# Design review: a minibinder for ribosomal RNA large subunit methyltransferase H

The target is ribosomal RNA large subunit methyltransferase H from Betaproteobacteria.

Target sequence: MKLLVIAVGHKMPQWVQIACEDYLKRMPREYTLEVKELKPDITPSKEALKIRQVIAKGDHVIAMDEHGMDITTLHMSKTMTNWRLLGKNIALIIGGANGLDQSILQMANEIWRLSSLTLPHAMARLLLIEQLYRSYTILENHPYHRE

Starting binder, the first template: HETLEELLEFASKELAKSKKQVENGKYKEARDTFLRILKHMEKGLEDPEKDDDKEKNKLLAEIVMDMLSHLGEMKDLEEKVAEREQ

Every structure and binding effect described here was computed; none was measured in a laboratory.

## L4D + E42G

This design combined L4D in helix 1 with E42G in helix 2, and it ranked worse than the template. Position 4 had no steady contact with the target before or after. Glu42 of the binder had rested against the target's Pro120, and Gly42 kept only a trace of that contact. Glycine has no side chain to cover the proline, which may explain the drop, although the two substitutions were not separated. A new contact between the binder's Leu45 and the target's Ala122 did not make up for it. The template was unchanged.

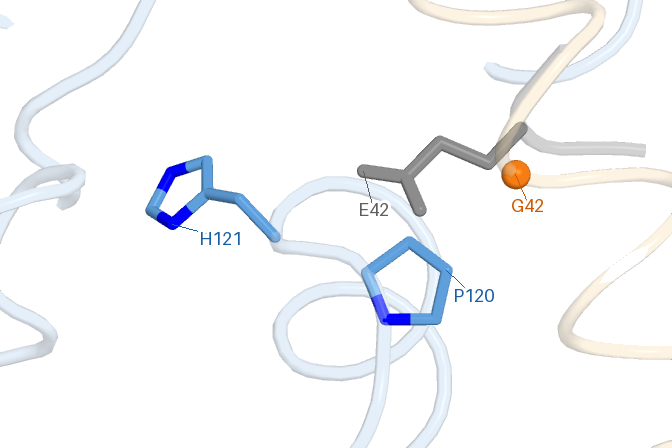
Close-up of E42G, with the old side chain in gray, the new one in orange and the target's Pro120 and His121 in blue. Here and below, any dashes link polar atoms that lie close in one sampled model; the description keeps to bonds found in a majority of the models.

## E42D + N57D

Two acidic side chains were placed here, E42D in helix 2 and N57D in helix 3. The design ranked about level with the template, which was kept. Asp42 still covered the target's Pro120. Asn57 had touched the target's Gln14 and made a hydrogen bond to the backbone of Trp15; Asp57 touched both residues without that bond. Its loss had no clear predicted cost, perhaps because the contact with Trp15 survived.

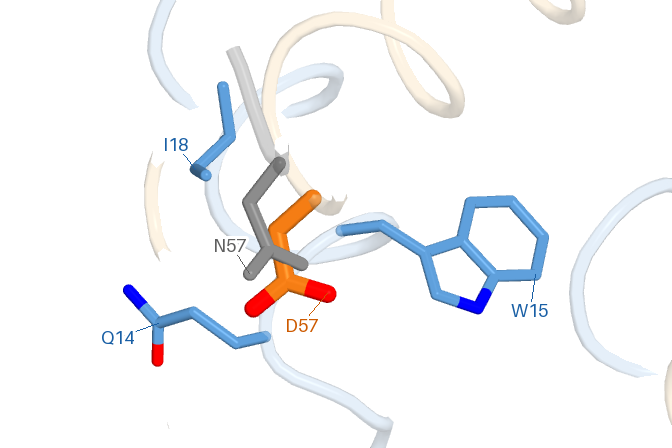
Close-up of N57D beside the target's Gln14, Trp15 and Ile18.

## L45E + K58Y + L60K

Three substitutions were made around the target's Trp15 and Ile18: L45E in a loop, and K58Y and L60K in helix 3. The design ranked better, and all three were carried into a new template. Glu45 replaced leucine's nonpolar contact with Trp15 by a hydrogen bond, while Lys60 stayed against the same tryptophan, as Leu60 had. Lys58 had only grazed Ile18, whereas Tyr58 lay firmly against it. A large aromatic side chain suits a nonpolar isoleucine better than a charged lysine does, so Tyr58 probably helped, but the shares of the three cannot be told apart.

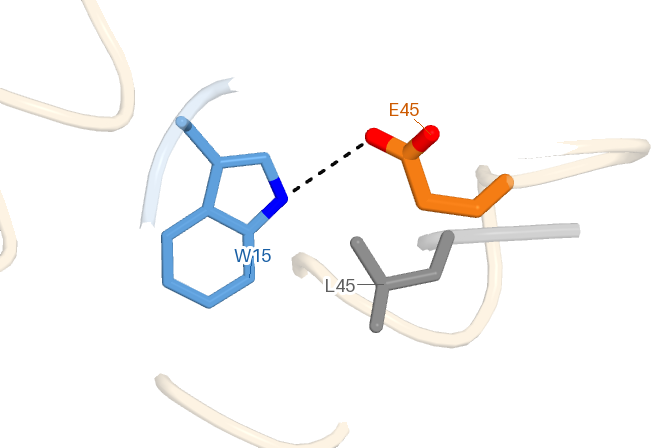
Close-up of L45E beside the target's Trp15, with the old binder laid onto the new pose.

## L68V + E79I

Both substitutions were in helix 3: L68V toward its middle and E79I near its end. Predicted affinity rose, and both joined the template. Leu68 had touched the target's Leu126 and Glu130; Val68 touched those and also Tyr23 and Leu127. Glu79 had rested on Thr72, and Ile79 covered Asp70 as well. The likeliest reason is the added nonpolar contact, though the design does not show which position supplied the gain.

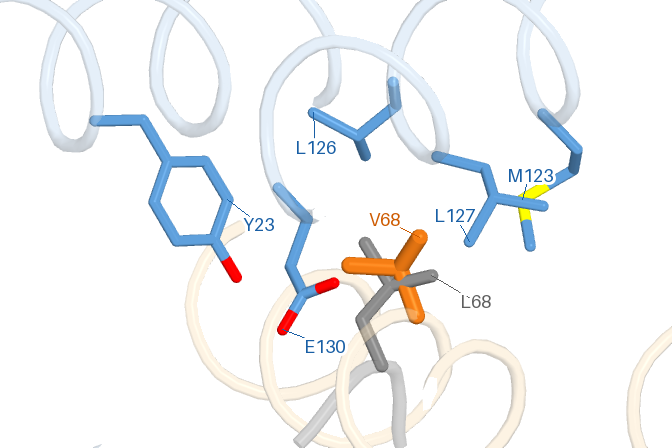
Close-up of L68V beside the target's Tyr23, Met123, Leu126, Leu127 and Glu130.

## E42Q + N57S + M67G

This design joined E42Q in helix 2 to N57S and M67G in helix 3, and its predicted binding was essentially unchanged. The template stayed as it was. Gln42 kept the contact with the target's Trp15 that Glu42 now made. Ser57 kept a hydrogen bond to Gln14 but gave up Asn57's wider contact with Gln14 and Trp15, as expected of a smaller side chain. Met67 had only brushed Met123, so Gly67 had little to lose.

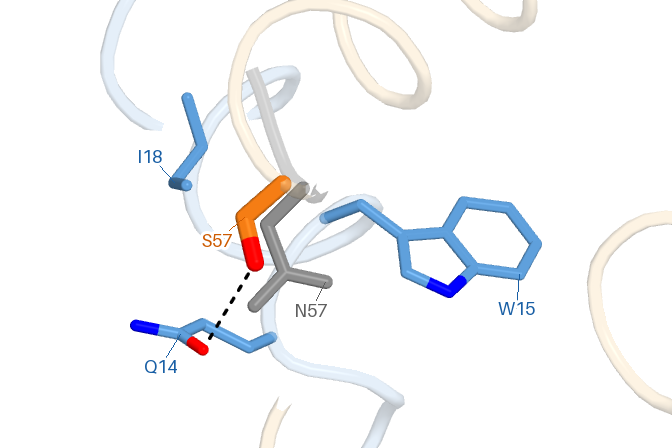
Close-up of N57S beside the target's Gln14, Trp15 and Ile18.

## E73I + K75Q

Two charged side chains in helix 3 were replaced, by E73I and K75Q. The design ranked about the same, and neither substitution was adopted. Glu73 had formed a salt bridge with the target's Arg134; Ile73 merely rested against that arginine. Lys75 had bonded to the backbone of Ile71 and to Gln131, while Gln75 bonded instead to the backbone of Leu114 and to Ser115. The salt bridge may therefore add little to predicted affinity here, or the new contacts may have offset its loss.

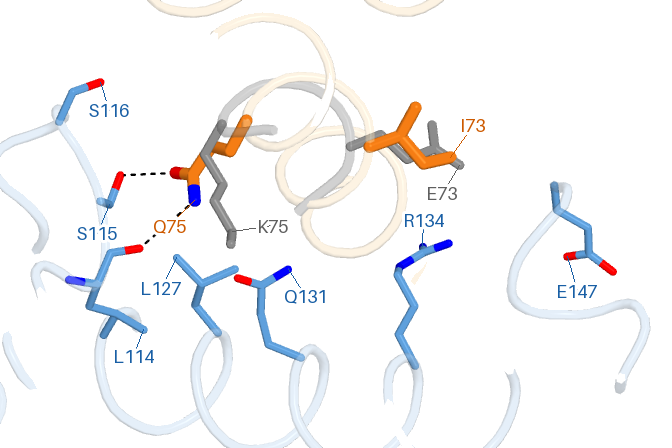
Close-up of K75Q and E73I beside the target's Leu114, Ser115, Ser116, Leu127, Gln131, Arg134 and Glu147.

## E45L + K60L + V68L + I79E

These four substitutions restored the starting residues at loop position 45 and helix 3 positions 60, 68 and 79. The design was a far poorer predicted binder, and the template was retained. Leu45 and Leu60 both lay against the target's Trp15, but Leu68 lost Tyr23 and Glu79 lost Asp70. The binder's whole pose also shifted. Less nonpolar contact at 68 and 79 may have contributed, but it seems too small a change to explain so large a fall alone.

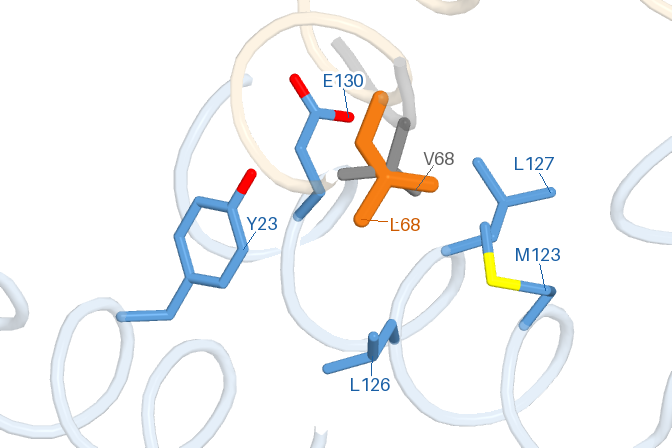
Close-up of V68L beside the target's Tyr23, Met123, Leu126, Leu127 and Glu130.

## R31Q + D76Q

Here R31Q in helix 2 was paired with D76Q in helix 3, and the design was predicted to weaken binding. The template did not change. Arg31 had touched the target's Leu117 and bonded to the backbone of Thr118; Gln31 kept only the first contact. Gln76 still bonded to the backbone of Thr73 but exchanged its bond to that threonine's side chain for one to Gln131, where Lys75 lost its own contacts. The loss of the Thr118 bond is not a sufficient reason, since the E73I + K75Q design lost it too without a clear drop.

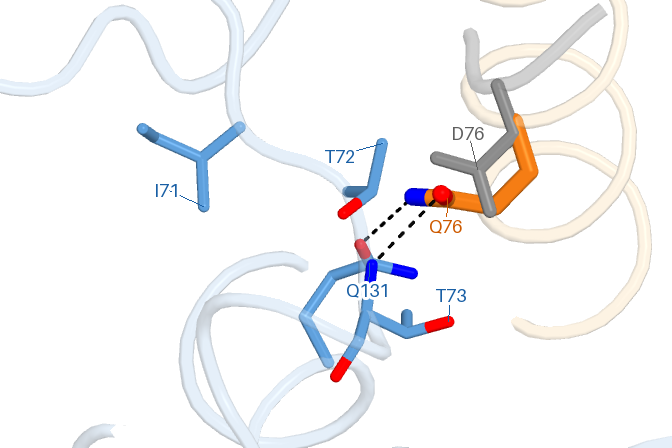
Close-up of D76Q beside the target's Ile71, Thr72, Thr73 and Gln131.

## K28E + L71A

K28E reversed a charge in helix 2, and L71A shortened a side chain in helix 3. The design was predicted to bind about as well as the template, which stayed in place. Lys28 had just grazed the target's Leu117, and Glu28 did not reach the target steadily. Leu71 made only slight contact with Met123 and Leu127 in this template, and Ala71 kept a trace of the latter. With so little contact at either position, a small effect is unsurprising.

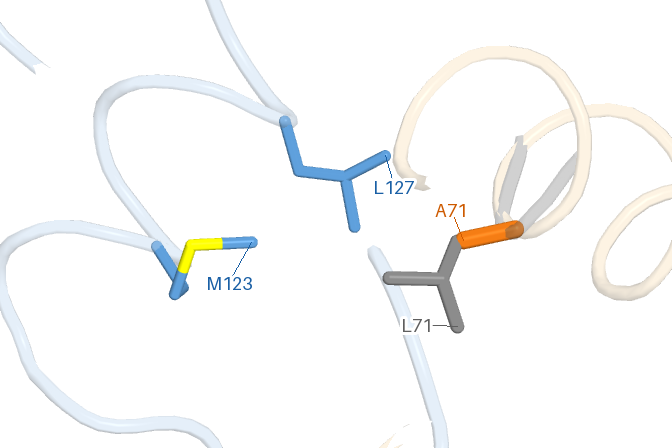
Close-up of L71A beside the target's Met123 and Leu127.

## Y27R + K60R + M65E + I79L

This design put Y27R in helix 2 and K60R, M65E and I79L in helix 3. It ranked worse, so none was carried forward. Arg60 still covered the target's Trp15, and Leu79 still covered Asp70 and Thr72, adding Ile71. The sharper change was at 65: Met65 had lain against Ala19, Asp22 and Tyr23, with a hydrogen bond from its own backbone to Tyr23. Glu65 lost Tyr23 and placed a negative charge near Asp22, though it gained a salt bridge with Arg26. Repulsion between like charges is a plausible cause, but the other substitutions may have mattered too.

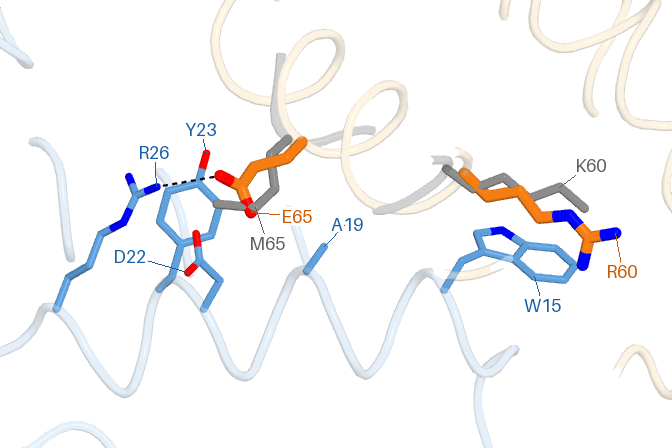
Close-up of M65E and K60R beside the target's Trp15, Ala19, Asp22, Tyr23 and Arg26.

## M41Y + Y58V

An aromatic side chain was added in helix 2 by M41Y, and one was removed from helix 3 by Y58V. Predicted affinity fell, and the template was kept. Tyr41 covered the target's Trp15 much as Met41 had. Val58, however, only skimmed Ile18, which Tyr58 had covered well. Valine is smaller than tyrosine, so lost contact at Ile18 is a reasonable explanation, with any effect of Tyr41 unresolved.

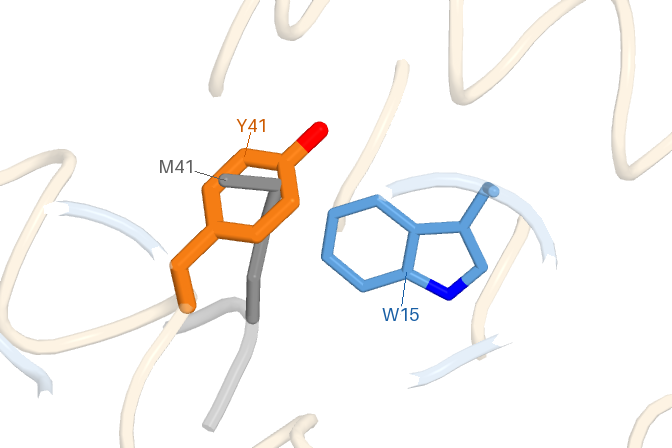
Close-up of M41Y beside the target's Trp15, with the old binder laid onto the new pose.

## Y27F + R31K + N57L + V64A

Y27F and R31K changed helix 2, while N57L and V64A changed helix 3. This design ranked better, and all four substitutions entered the template. Position 27 made little or no contact either way. Lys31 kept its place on the target's Leu117 and bonded to Ser116 instead of the backbone of Thr118. Leu57 gave up Asn57's hydrogen bond to Gln14 but still covered Gln14 and Trp15. Ala64 kept Trp15 and lost Met123 and Leu126. A nonpolar leucine beside Trp15 may have helped, yet the contacts do not show which substitution produced the gain.

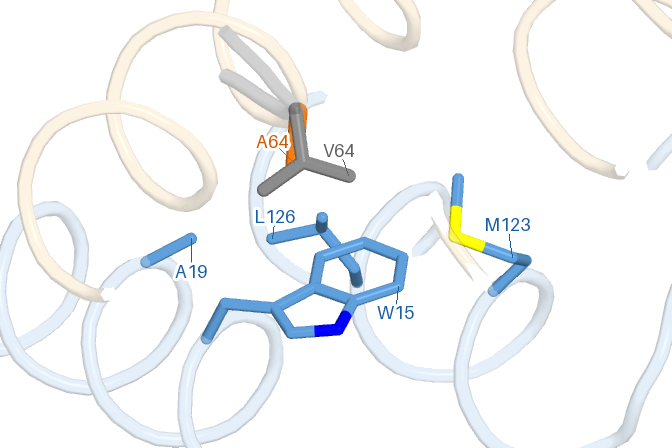
Close-up of V64A beside the target's Trp15, Ala19, Met123 and Leu126.

## M41W + P48E + L71I + I79N

The substitutions were M41W in helix 2, P48E in a loop, and L71I and I79N in helix 3. Together they ranked far worse, and the template stood. Trp41 covered the target's Trp15 and added Met123, so missing contact there is not the explanation. Glu48 lost Pro48's contact with Gln14, Ile71 lost Leu117, and Asn79 kept only a faint touch on Thr72 where Ile79 had covered Asp70, Ile71 and Thr72. Replacing nonpolar isoleucine with polar asparagine probably contributed, but four changes leave the main cause open.

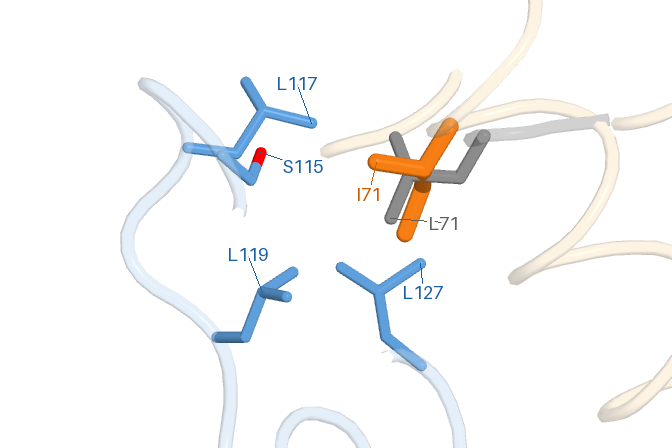
Close-up of L71I beside the target's Ser115, Leu117, Leu119 and Leu127.

## E73N + D76Q

Two acidic residues of helix 3 became neutral through E73N and D76Q. The ranking hardly moved, and the template was not altered. Asn73 replaced Glu73's salt bridge to the target's Arg134 with a hydrogen bond, and added another to the backbone of Glu147. Gln76 kept both of Asp76's hydrogen bonds to Thr73, one to its backbone and one to its side chain. Neutral polar groups could apparently stand in for the acids here.

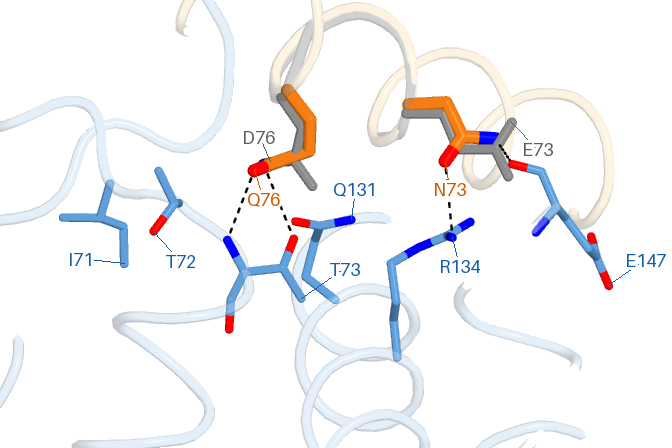
Close-up of D76Q and E73N beside the target's Ile71, Thr72, Thr73, Gln131, Arg134 and Glu147.

## L35Q + L38F + A61P + L71Q

L35Q and L38F altered helix 2; A61P and L71Q altered helix 3. The design was predicted to bind far more weakly, and the template remained. Gln35 exchanged contact with the target's Leu117 for a hydrogen bond to the backbone of Thr118. Phe38 kept Pro120 and Met123 and added Leu119. Gln71 lost Leu119 but bonded to Ser115. Pro61 still touched Trp15, Ile18 and Ala19, yet the neighboring Leu57 lost Trp15 and Tyr58 lost Ile18. Proline tends to disrupt a helix, which may be why, though the polar substitutions could also have hurt.

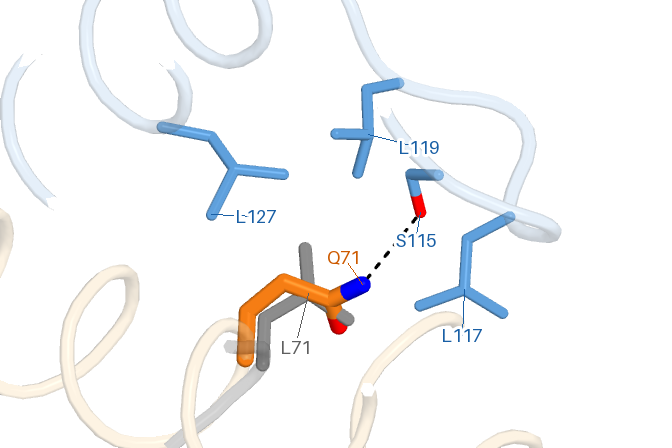
Close-up of L71Q beside the target's Ser115, Leu117, Leu119 and Leu127.

## Y58K + K60M

Both substitutions, Y58K and K60M, were in the part of helix 3 facing the target's Trp15 and Ile18. The result was a poorer predicted binder, and neither was kept. Met60 stayed against Trp15, but Lys58 had no steady contact where Tyr58 had covered Ile18. Losing the aromatic group from a nonpolar neighbor is the likelier reason, though K60M was not tested alone.

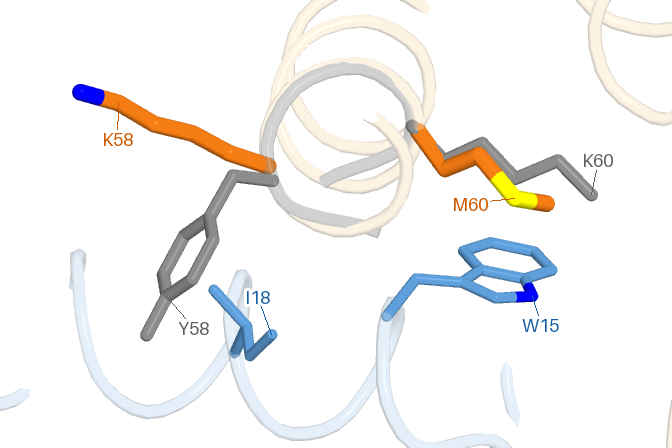
Close-up of K60M and Y58K beside the target's Trp15 and Ile18.

## F34M + V68P

F34M in helix 2 was tried with V68P in helix 3. The design ranked worse, leaving the template as before. Phe34 had covered the target's Leu117, and Met34 lost that contact. Pro68 still touched Leu126, Leu127 and Glu130, just as Val68 had, so side-chain contact at 68 does not account for the result. Strain from a proline inside the helix, the lost contact at 34, or both may be responsible.

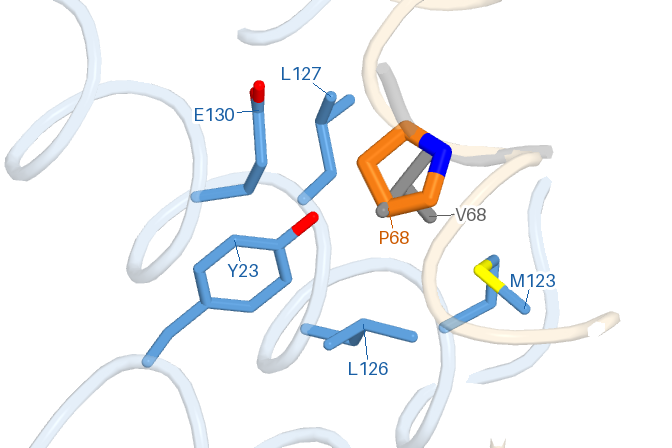
Close-up of V68P beside the target's Tyr23, Met123, Leu126, Leu127 and Glu130.

## M41R + L57V + E73D

This design carried M41R in helix 2, and L57V and E73D in helix 3. It ranked far worse, and the template was kept. The model no longer settled on a reliable placement, so new contacts cannot be compared. In the template, Met41 and Leu57 covered the target's Trp15, and Glu73 held Arg134 in a salt bridge. A charged arginine in place of nonpolar Met41 may have been unfavorable, but the individual effects are unknown.

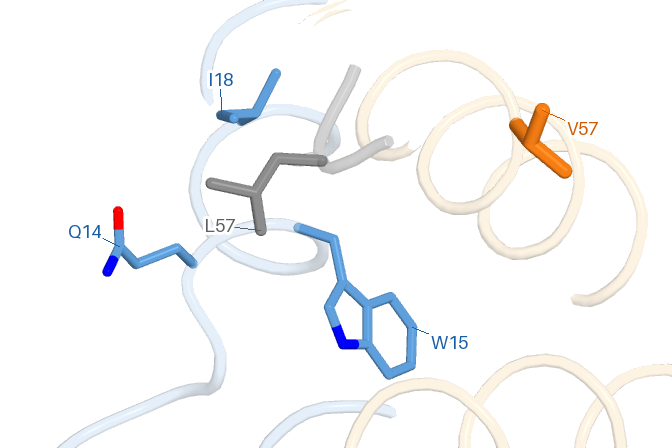
Close-up of L57V beside the target's Gln14, Trp15 and Ile18, with the variant laid onto the earlier design's pose.

## L38Q + A61V + L71E + K75A

L38Q changed helix 2, while A61V, L71E and K75A changed helix 3. Predicted affinity fell sharply, and none was adopted. Again the binder had no dependable modelled position. The template's Leu38 had covered the target's Pro120 and Met123, Leu71 had covered Leu117, Leu119 and Leu127, and Lys75 had bonded to Gln131 and the backbone of Ile71. Putting polar and charged groups in place of the two leucines is a plausible cause, although A61V and K75A may have added to it.

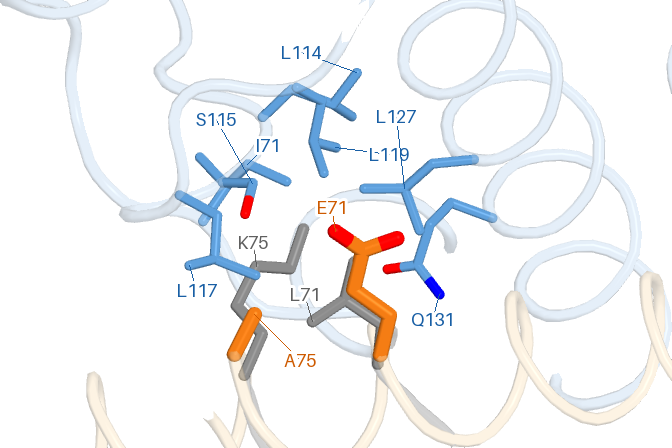
Close-up of L71E and K75A beside the target's Ile71, Leu114, Ser115, Leu117, Leu119, Leu127 and Gln131, with the variant laid onto the earlier design's pose.

## The overall best design

The best design was the template formed by Y27F + R31K + N57L + V64A, which also carried L45E, K58Y, L60K, L68V and E79I. It ranked far better than the starting binder.

Best design: HETLEELLEFASKELAKSKKQVENGKFKEAKDTFLRILKHMEKGEEDPEKDDDKEKLYLKAEIAMDMVSHLGEMKDLEIKVAEREQ

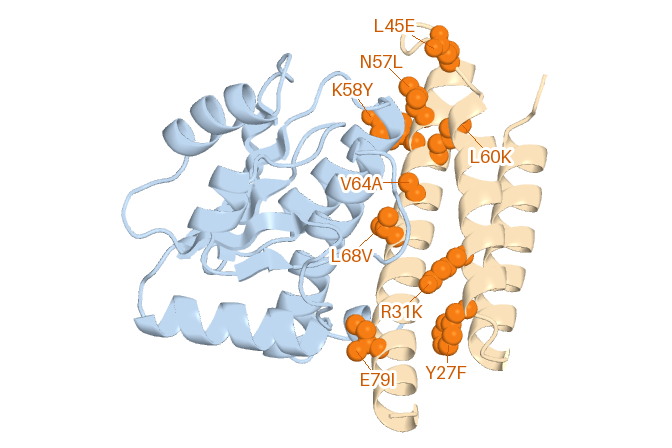
The whole final complex, with the target in pale blue, the binder in pale orange and the side chains that differ from the start shown as orange spheres.

## What this target wants from a binder

The predictions favor a mostly nonpolar binder face, built on helices 2 and 3, with polar groups at its edges. Around the target's Trp15, Ile18 and Ala19, the clearest preference is for Tyr58: both designs that replaced it ranked worse, though each carried another change. Leu57 and Lys60 belong to the best design, and Ala61 is best left alone, since proline and valine there both appeared in designs that fell far. Met41 is also worth keeping; tyrosine, tryptophan and arginine all came with losses.

Against the target's Leu117, Leu119, Met123 and Leu127, the predictions favor nonpolar side chains at binder positions 34, 35, 38 and 71. Position 71 tolerated alanine in an earlier template where it made little contact, but isoleucine, glutamine and glutamate accompanied large drops later. Val68 suits Leu126, Leu127 and Glu130, and proline there is a poor choice. Met65 fits beside Ala19, Asp22 and Tyr23, where an added negative charge is a risk.

At the far end of helix 3, Ile79 is favored over glutamate or asparagine beside Asp70, Ile71 and Thr72. Polar positions are more forgiving: Glu73 accepted isoleucine or asparagine, Lys75 accepted glutamine, and Asp76 accepted glutamine in one of two designs. At position 31, lysine is the safer choice over glutamine.

Most of these lessons come from combined substitutions, so they are best treated as leads. Testing the changes at 57, 60, 68 and 79 one at a time would show which of them matter most.